The target is the regulatory chain of bacterial aspartate carbamoyltransferase.

Target sequence: MLEVTSIRKGIVLDHISSGNGLKIFNKLMLDRVDYPVVLLMNVSSKQMGRKDIIKIENNIDIDLDFLGLIDHHITVNVIEDNKIVSKKKVEIPKKVKGIFSCHNPRCITNFDDYVKPTFHLVSEKTLEYKCSYCEEITKYKL

Starting nanobody, numbered sequentially along the chain: EVQLVESGGGLVQAGGSLRLSCVASGITVSDHRMAWYRQPPGNERDWVATIGPGFINYADSVKGRFTVSRDNAKNTLYLQMNSLEPEDTATYYCWDYNSRIWGQGTLVTVSS

All structures and binding effects here are computed predictions that experiments would need to confirm.

## G54R and Y97P

The binder's Gly54, in CDR2, makes a backbone-to-backbone hydrogen bond with target Asp63, while its Tyr97, in CDR3, rests against target Met29 and Arg32. Is the G54R/Y97P mutant predicted to bind more strongly?

No, it appears to bind far more weakly, with no reliable placement on the target. Arginine may crowd the backbone pairing, and proline may distort CDR3, but this mutant cannot separate their effects. The starting design remains the running best.

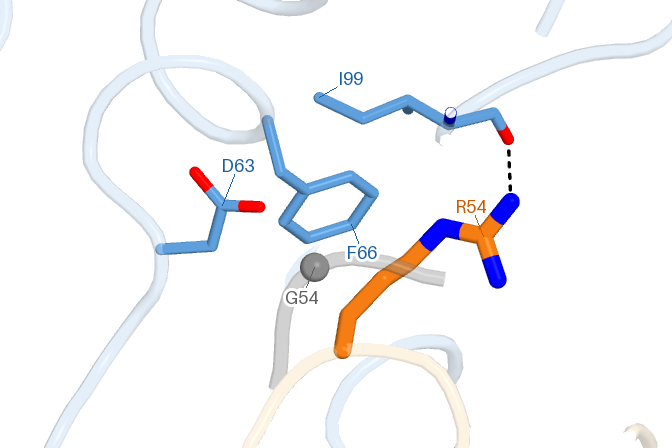
G54R near target Asp63, Phe66 and Ile99, with the old side chain gray, the new one orange and target residues blue. Throughout, dashed lines are the polar contacts of just the one model drawn; the description keeps to bonds found in a majority of the models.

## N98D

The binder's Asn98, in CDR3, has no lasting contact with the target. Were the binder to carry N98D, how would it be expected to fare?

Likely better, and N98D joins the running best. Asp98 makes no lasting contact either, but binder Arg33 gains a hydrogen bond to the backbone of target Asn26. Binder Trp47 and Thr50 also settle against target Tyr35 and Met29, respectively. The benefit seems indirect, perhaps arising from a change in loop shape.

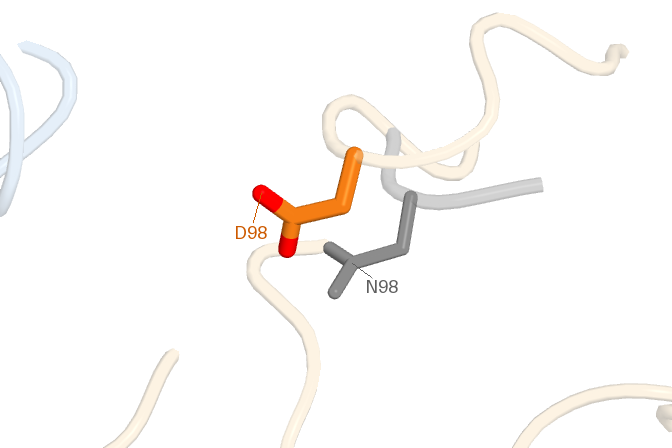
N98D, with no target residue close enough to be drawn.

## F55N

The binder's Phe55, in CDR2, lies against target Lys27, Leu28 and Met29. Is the F55N mutant a stronger binder in the predictions?

No, it is a much weaker one, and no dependable bound arrangement emerges. A small, polar amide probably cannot replace the ring's broad contact with this largely nonpolar patch. Phe55 stays.

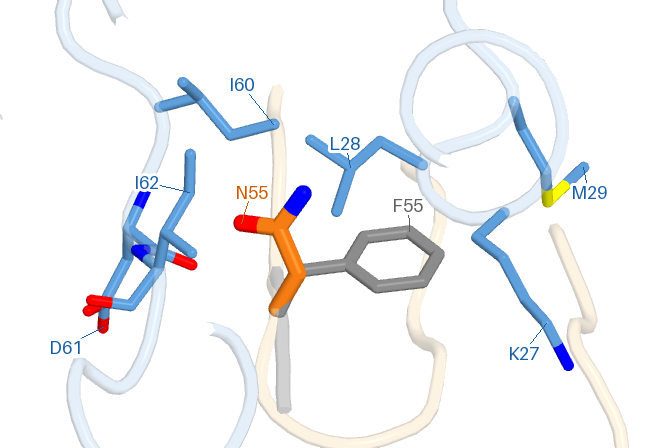
F55N laid onto the earlier design's pose, with target Lys27, Leu28, Met29, Ile60, Asp61 and Ile62.

## I56V

The backbone of the binder's Ile56, in CDR2, hydrogen-bonds with that of target Asp61. Is predicted binding gained or reduced with I56V?

Reduced, so Ile56 stays for now. Valine keeps the backbone bond, but neighboring Asn57 leaves target Tyr35 for Val33 and the backbone of Leu28. Binder Asn72 also loses its backbone hydrogen bond to target Asp113. The cost may come from these rearrangements more than from the missing carbon itself.

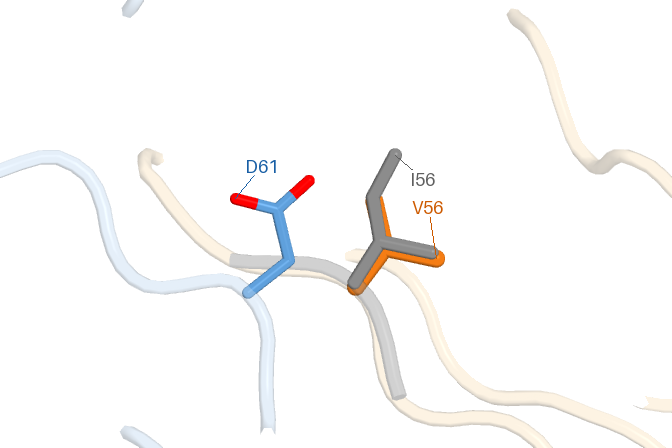
I56V beside target Asp61.

## G54R

Here the binder's Gly54, whose backbone pairs with target Asp63, is the only residue changed. What is the computed verdict on G54R?

Strongly unfavorable: binding appears much weaker, again without a credible docked structure. G54R is therefore damaging without Y97P. Although arginine could in principle attract Asp63, the close backbone approach may leave no room for it, or may require a conformation that favors glycine. Gly54 stays.

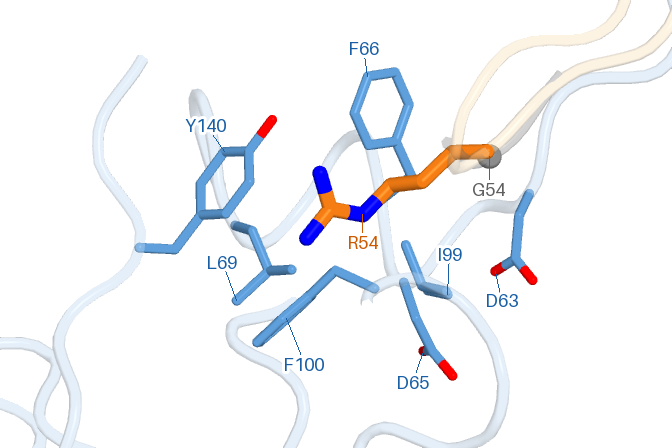
G54R laid onto the earlier design's pose, with target Asp63, Asp65, Phe66, Leu69, Ile99, Phe100 and Tyr140.

## T28N and P53L

The binder's Thr28, in CDR1, grazes target Ser101, and its Pro53, in CDR2, lightly touches target Phe66 and Ile99. Is the T28N/P53L mutant predicted to bind more strongly?

No, it appears to bind more weakly, and neither mutation is kept. Asn28 only brushes target Asp113, and Leu53 has just the light contacts that proline had. Binder Asp31 loses its hydrogen bond to the backbone of target Ser101, and binder Arg33 comes away from target Lys27. Either mutation could be shifting the loops.

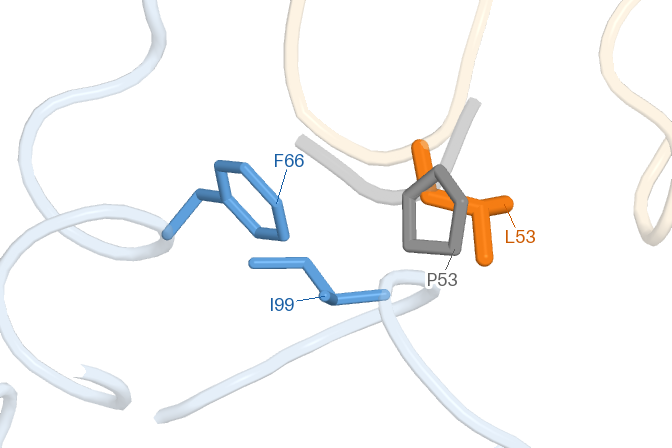
P53L beside target Phe66 and Ile99.

## H32S

The binder's Histidine at position 32, in CDR1, makes no consistent contact with the target. With H32S, how would the binder be expected to compare with the running best?

Likely better, so H32S is carried forward alongside N98D. Ser32 has no consistent contact either, though binder Tyr97 gains packing against target Arg32. A smaller residue might help position its neighbors, Asp31 and Arg33, but the contacts do not establish a cause.

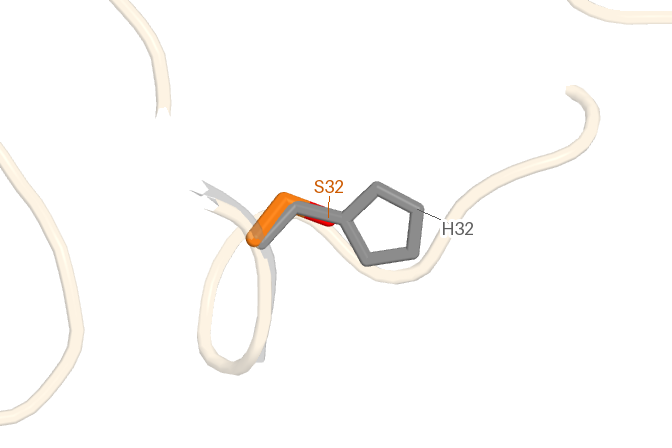
H32S, with no target residue near enough to be shown.

## D31K

The binder's Asp31, in CDR1, hydrogen-bonds to both the backbone and the side chain of target Ser101. Is the D31K mutant predicted to be a stronger binder?

No, it is a far weaker one. Lys31 hardly reaches Ser101, and binder Tyr37 loses its hydrogen bond to target Arg32. A short carboxylate can accept hydrogen bonds from a serine's hydroxyl and backbone amide, whereas lysine's long side chain ends in a donor. That mismatch probably explains the loss, and Asp31 stays.

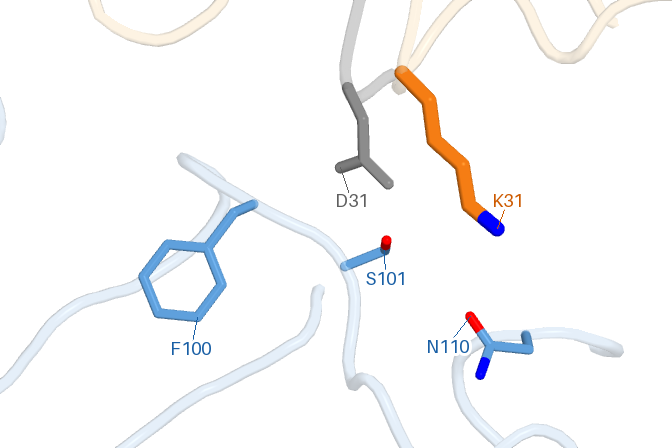
D31K near target Phe100, Ser101 and Asn110.

## F55W

The binder's Phe55 covers target Lys27, Leu28 and Met29. Is modelled binding gained or reduced with the larger ring of F55W?

Greatly reduced. Trp55 hydrogen-bonds to the backbone of target Leu28 and contacts Leu28, Val33, Ile60 and Ile62, but the binder shifts on the target. Its Asp31 lets go of target Ser101, and its Arg33 leaves target Asn26. With asparagine also faring poorly, the site seems to need phenylalanine's size as well as its nonpolar character. Phe55 stays.

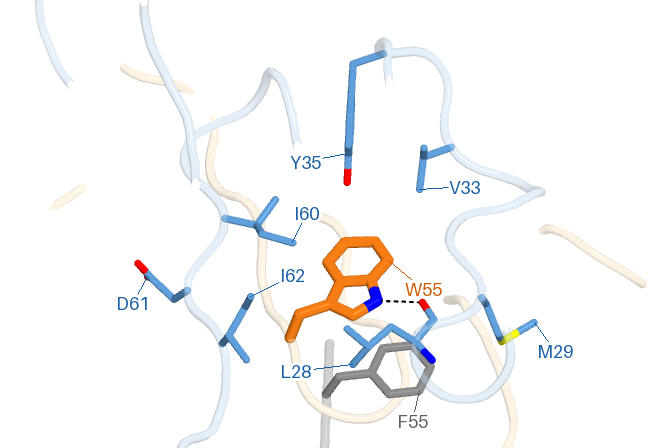
F55W among target Leu28, Met29, Val33, Tyr35, Ile60, Asp61 and Ile62.

## G54F

The binder's Gly54 meets target Asp63 backbone to backbone. What is the predicted verdict on G54F?

Very unfavorable: binding looks far weaker, and the binder finds no well-defined position. Nearby target Phe66 and Ile99 might seem good partners for a ring, yet charged and aromatic replacements both fare badly. This suggests a limit set by space or backbone geometry. Gly54 stays.

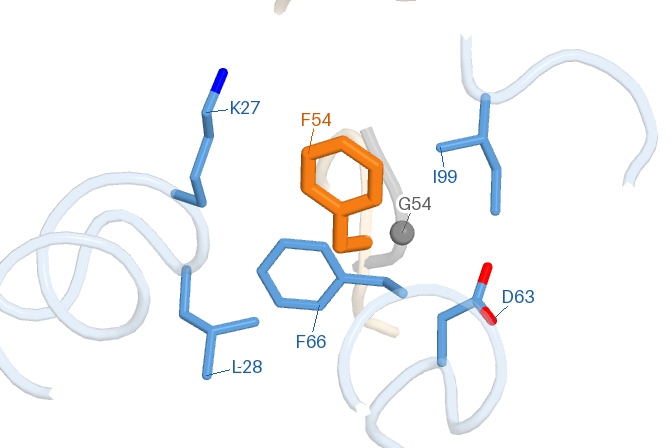
G54F near target Lys27, Leu28, Asp63, Phe66 and Ile99.

## Y58S and Y97F

The binder's Tyr58, in CDR2, skims target Asn58. Its Tyr97 now lies against target Met29, Asp31 and Arg32 and hydrogen-bonds to that aspartate. Is the Y58S/Y97F mutant predicted to bind more strongly?

No, it appears to bind much more weakly, and both tyrosines stay. Ser58 only grazes target Tyr35. Phe97 keeps Met29 and Arg32 but, lacking a hydroxyl, loses target Asp31. Binder Tyr37 also loses its hydrogen bond to target Arg32. The missing hydroxyl is a plausible cause, but removing the ring at position 58 could matter too.

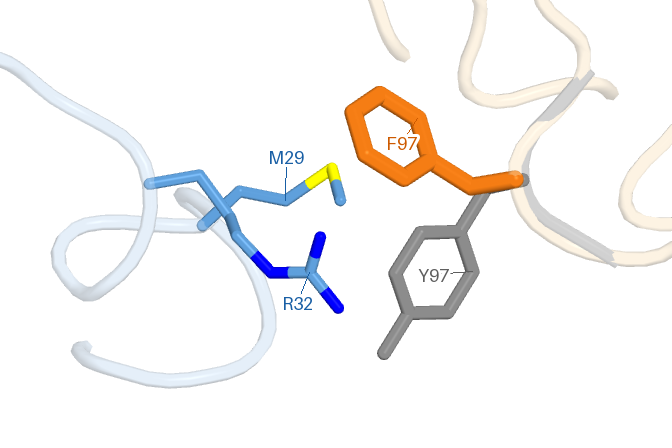
Y97F with target Met29 and Arg32, the old binder laid onto the new pose.

## D31P and R33S

In CDR1, the binder's Asp31 hydrogen-bonds to target Ser101, while its Arg33 bonds to the backbone of target Asn26 and lies along Lys27 and Met29. Were the binder to carry D31P and R33S, how would it be expected to fare?

Likely far worse than the running best, with no trustworthy model of the complex. Proline cannot supply aspartate's hydrogen bonds, and serine lacks arginine's reach. Either loss could be responsible, and neither mutation is kept.

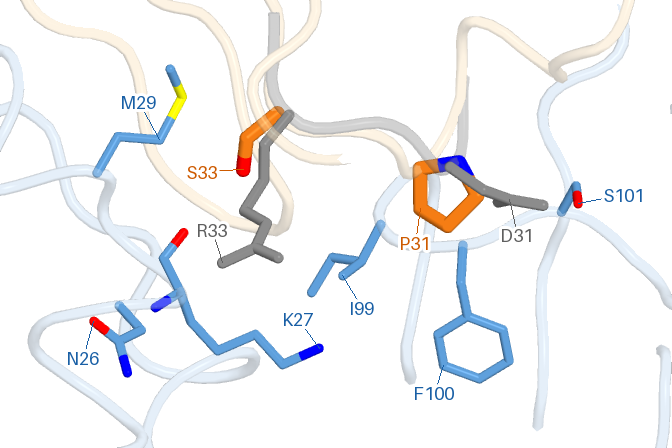
D31P and R33S laid onto the earlier design's pose, with target Asn26, Lys27, Met29, Ile99, Phe100 and Ser101.

## T50S and I56V

In CDR2, the binder's Thr50 touches target Met29, and its Ile56 pairs with the backbone of target Asp61. Is the T50S/I56V mutant a stronger binder in the predictions?

Yes, stronger, and both mutations join the running best. Ser50 still touches Met29, while Val56 keeps the backbone bond and now also packs against Asp61. Binder Pro53 moves from target Ile99 to Phe100.

Trimming both side chains may let CDR2 sit more snugly. I56V alone was unfavorable before H32S was added, so its effect seems to depend on context. T50S is never tested alone and cannot take sole credit.

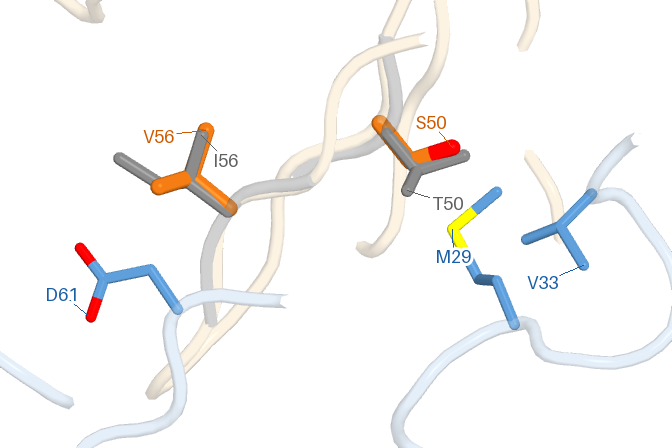
T50S and I56V with target Met29, Val33 and Asp61.

## N57Y

The binder's Asn57, in CDR2, hydrogen-bonds to target Tyr35 and nestles against Tyr35 and Ile60. Is predicted binding gained or reduced with N57Y?

Reduced. Tyr57 bonds to the backbone of target Leu28 and contacts Leu28, Leu30, Val33 and Ile60, but gives up Tyr35. Binder Val56 loses its backbone pairing with target Asp61, and Pro53 leaves target Phe100. The ring probably makes room for itself by displacing CDR2. Asn57 stays.

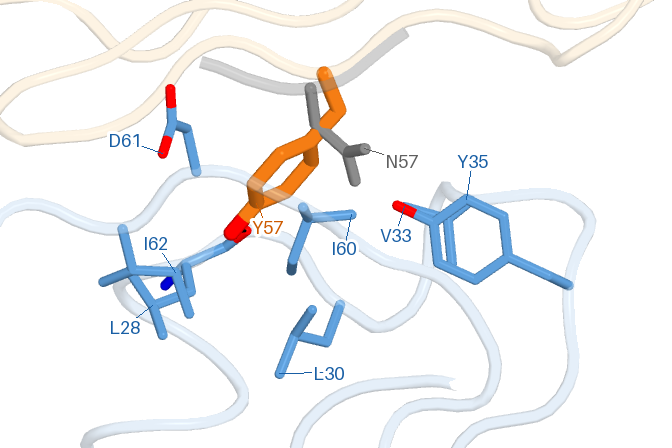
N57Y among target Leu28, Leu30, Val33, Tyr35, Ile60, Asp61 and Ile62.

## A59G and Y97R

The binder's Ala59, in CDR2, brushes target Asp34. Its Tyr97 contacts target Met29, Asp31 and Arg32, with a hydrogen bond to the aspartate. What is the computed verdict on A59G with Y97R?

Indifferent: there is no real change, and neither mutation is adopted. Gly59 has no lasting contact. Arg97 keeps Met29 and forms a salt bridge with target Asp31, but sits near the like-charged target Arg32. Attraction and repulsion may offset each other, though the share of A59G is unknown.

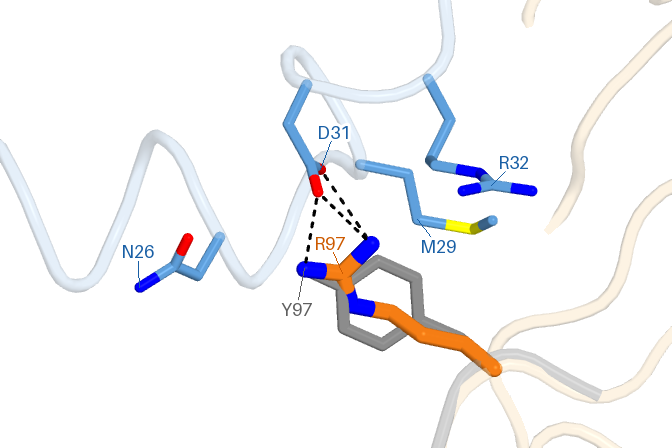
Y97R near target Asn26, Met29, Asp31 and Arg32.

## What the target favors

The best design overall carries H32S, T50S, I56V and N98D. It is predicted to bind far better than the starting nanobody, with a confidently modelled interface.

Final sequence: EVQLVESGGGLVQAGGSLRLSCVASGITVSDSRMAWYRQPPGNERDWVASIGPGFVNYADSVKGRFTVSRDNAKNTLYLQMNSLEPEDTATYYCWDYDSRIWGQGTLVTVSS

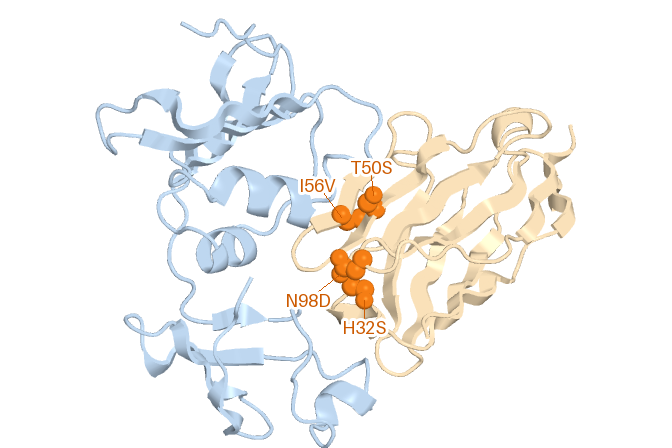
The final complex, with the target pale blue, the binder pale orange and side chains that differ from the start as orange spheres.

The predictions favor a CDR2 that pairs closely with the target's backbone at Asp61 and Asp63. This calls for glycine at binder position 54, phenylalanine at 55 against target Lys27, Leu28, Met29 and Ile60, and a compact asparagine at 57 facing target Tyr35. Ser50 and Val56 are favored as a pair.

In CDR1, the models favor a short hydrogen-bond acceptor, Asp31, for target Ser101. Binder Arg33 reaches the backbone of target Asn26, though it is never tested alone. At binder position 97, a side chain that both covers target Met29 and donates a hydrogen bond to target Asp31 appears suitable, as tyrosine and possibly arginine do. Framework Trp47 contacts target Val33, Asp34 and Tyr35 but is untested. Ser32 and Asp98 are favored despite making no lasting contact.

The predictions argue against bulk at binder position 54, a small polar residue or a larger ring at 55, tyrosine at 57 and lysine at 31. New contacts do not appear to pay when they cost the binder its hydrogen bonds to target Ser101 or Asp61.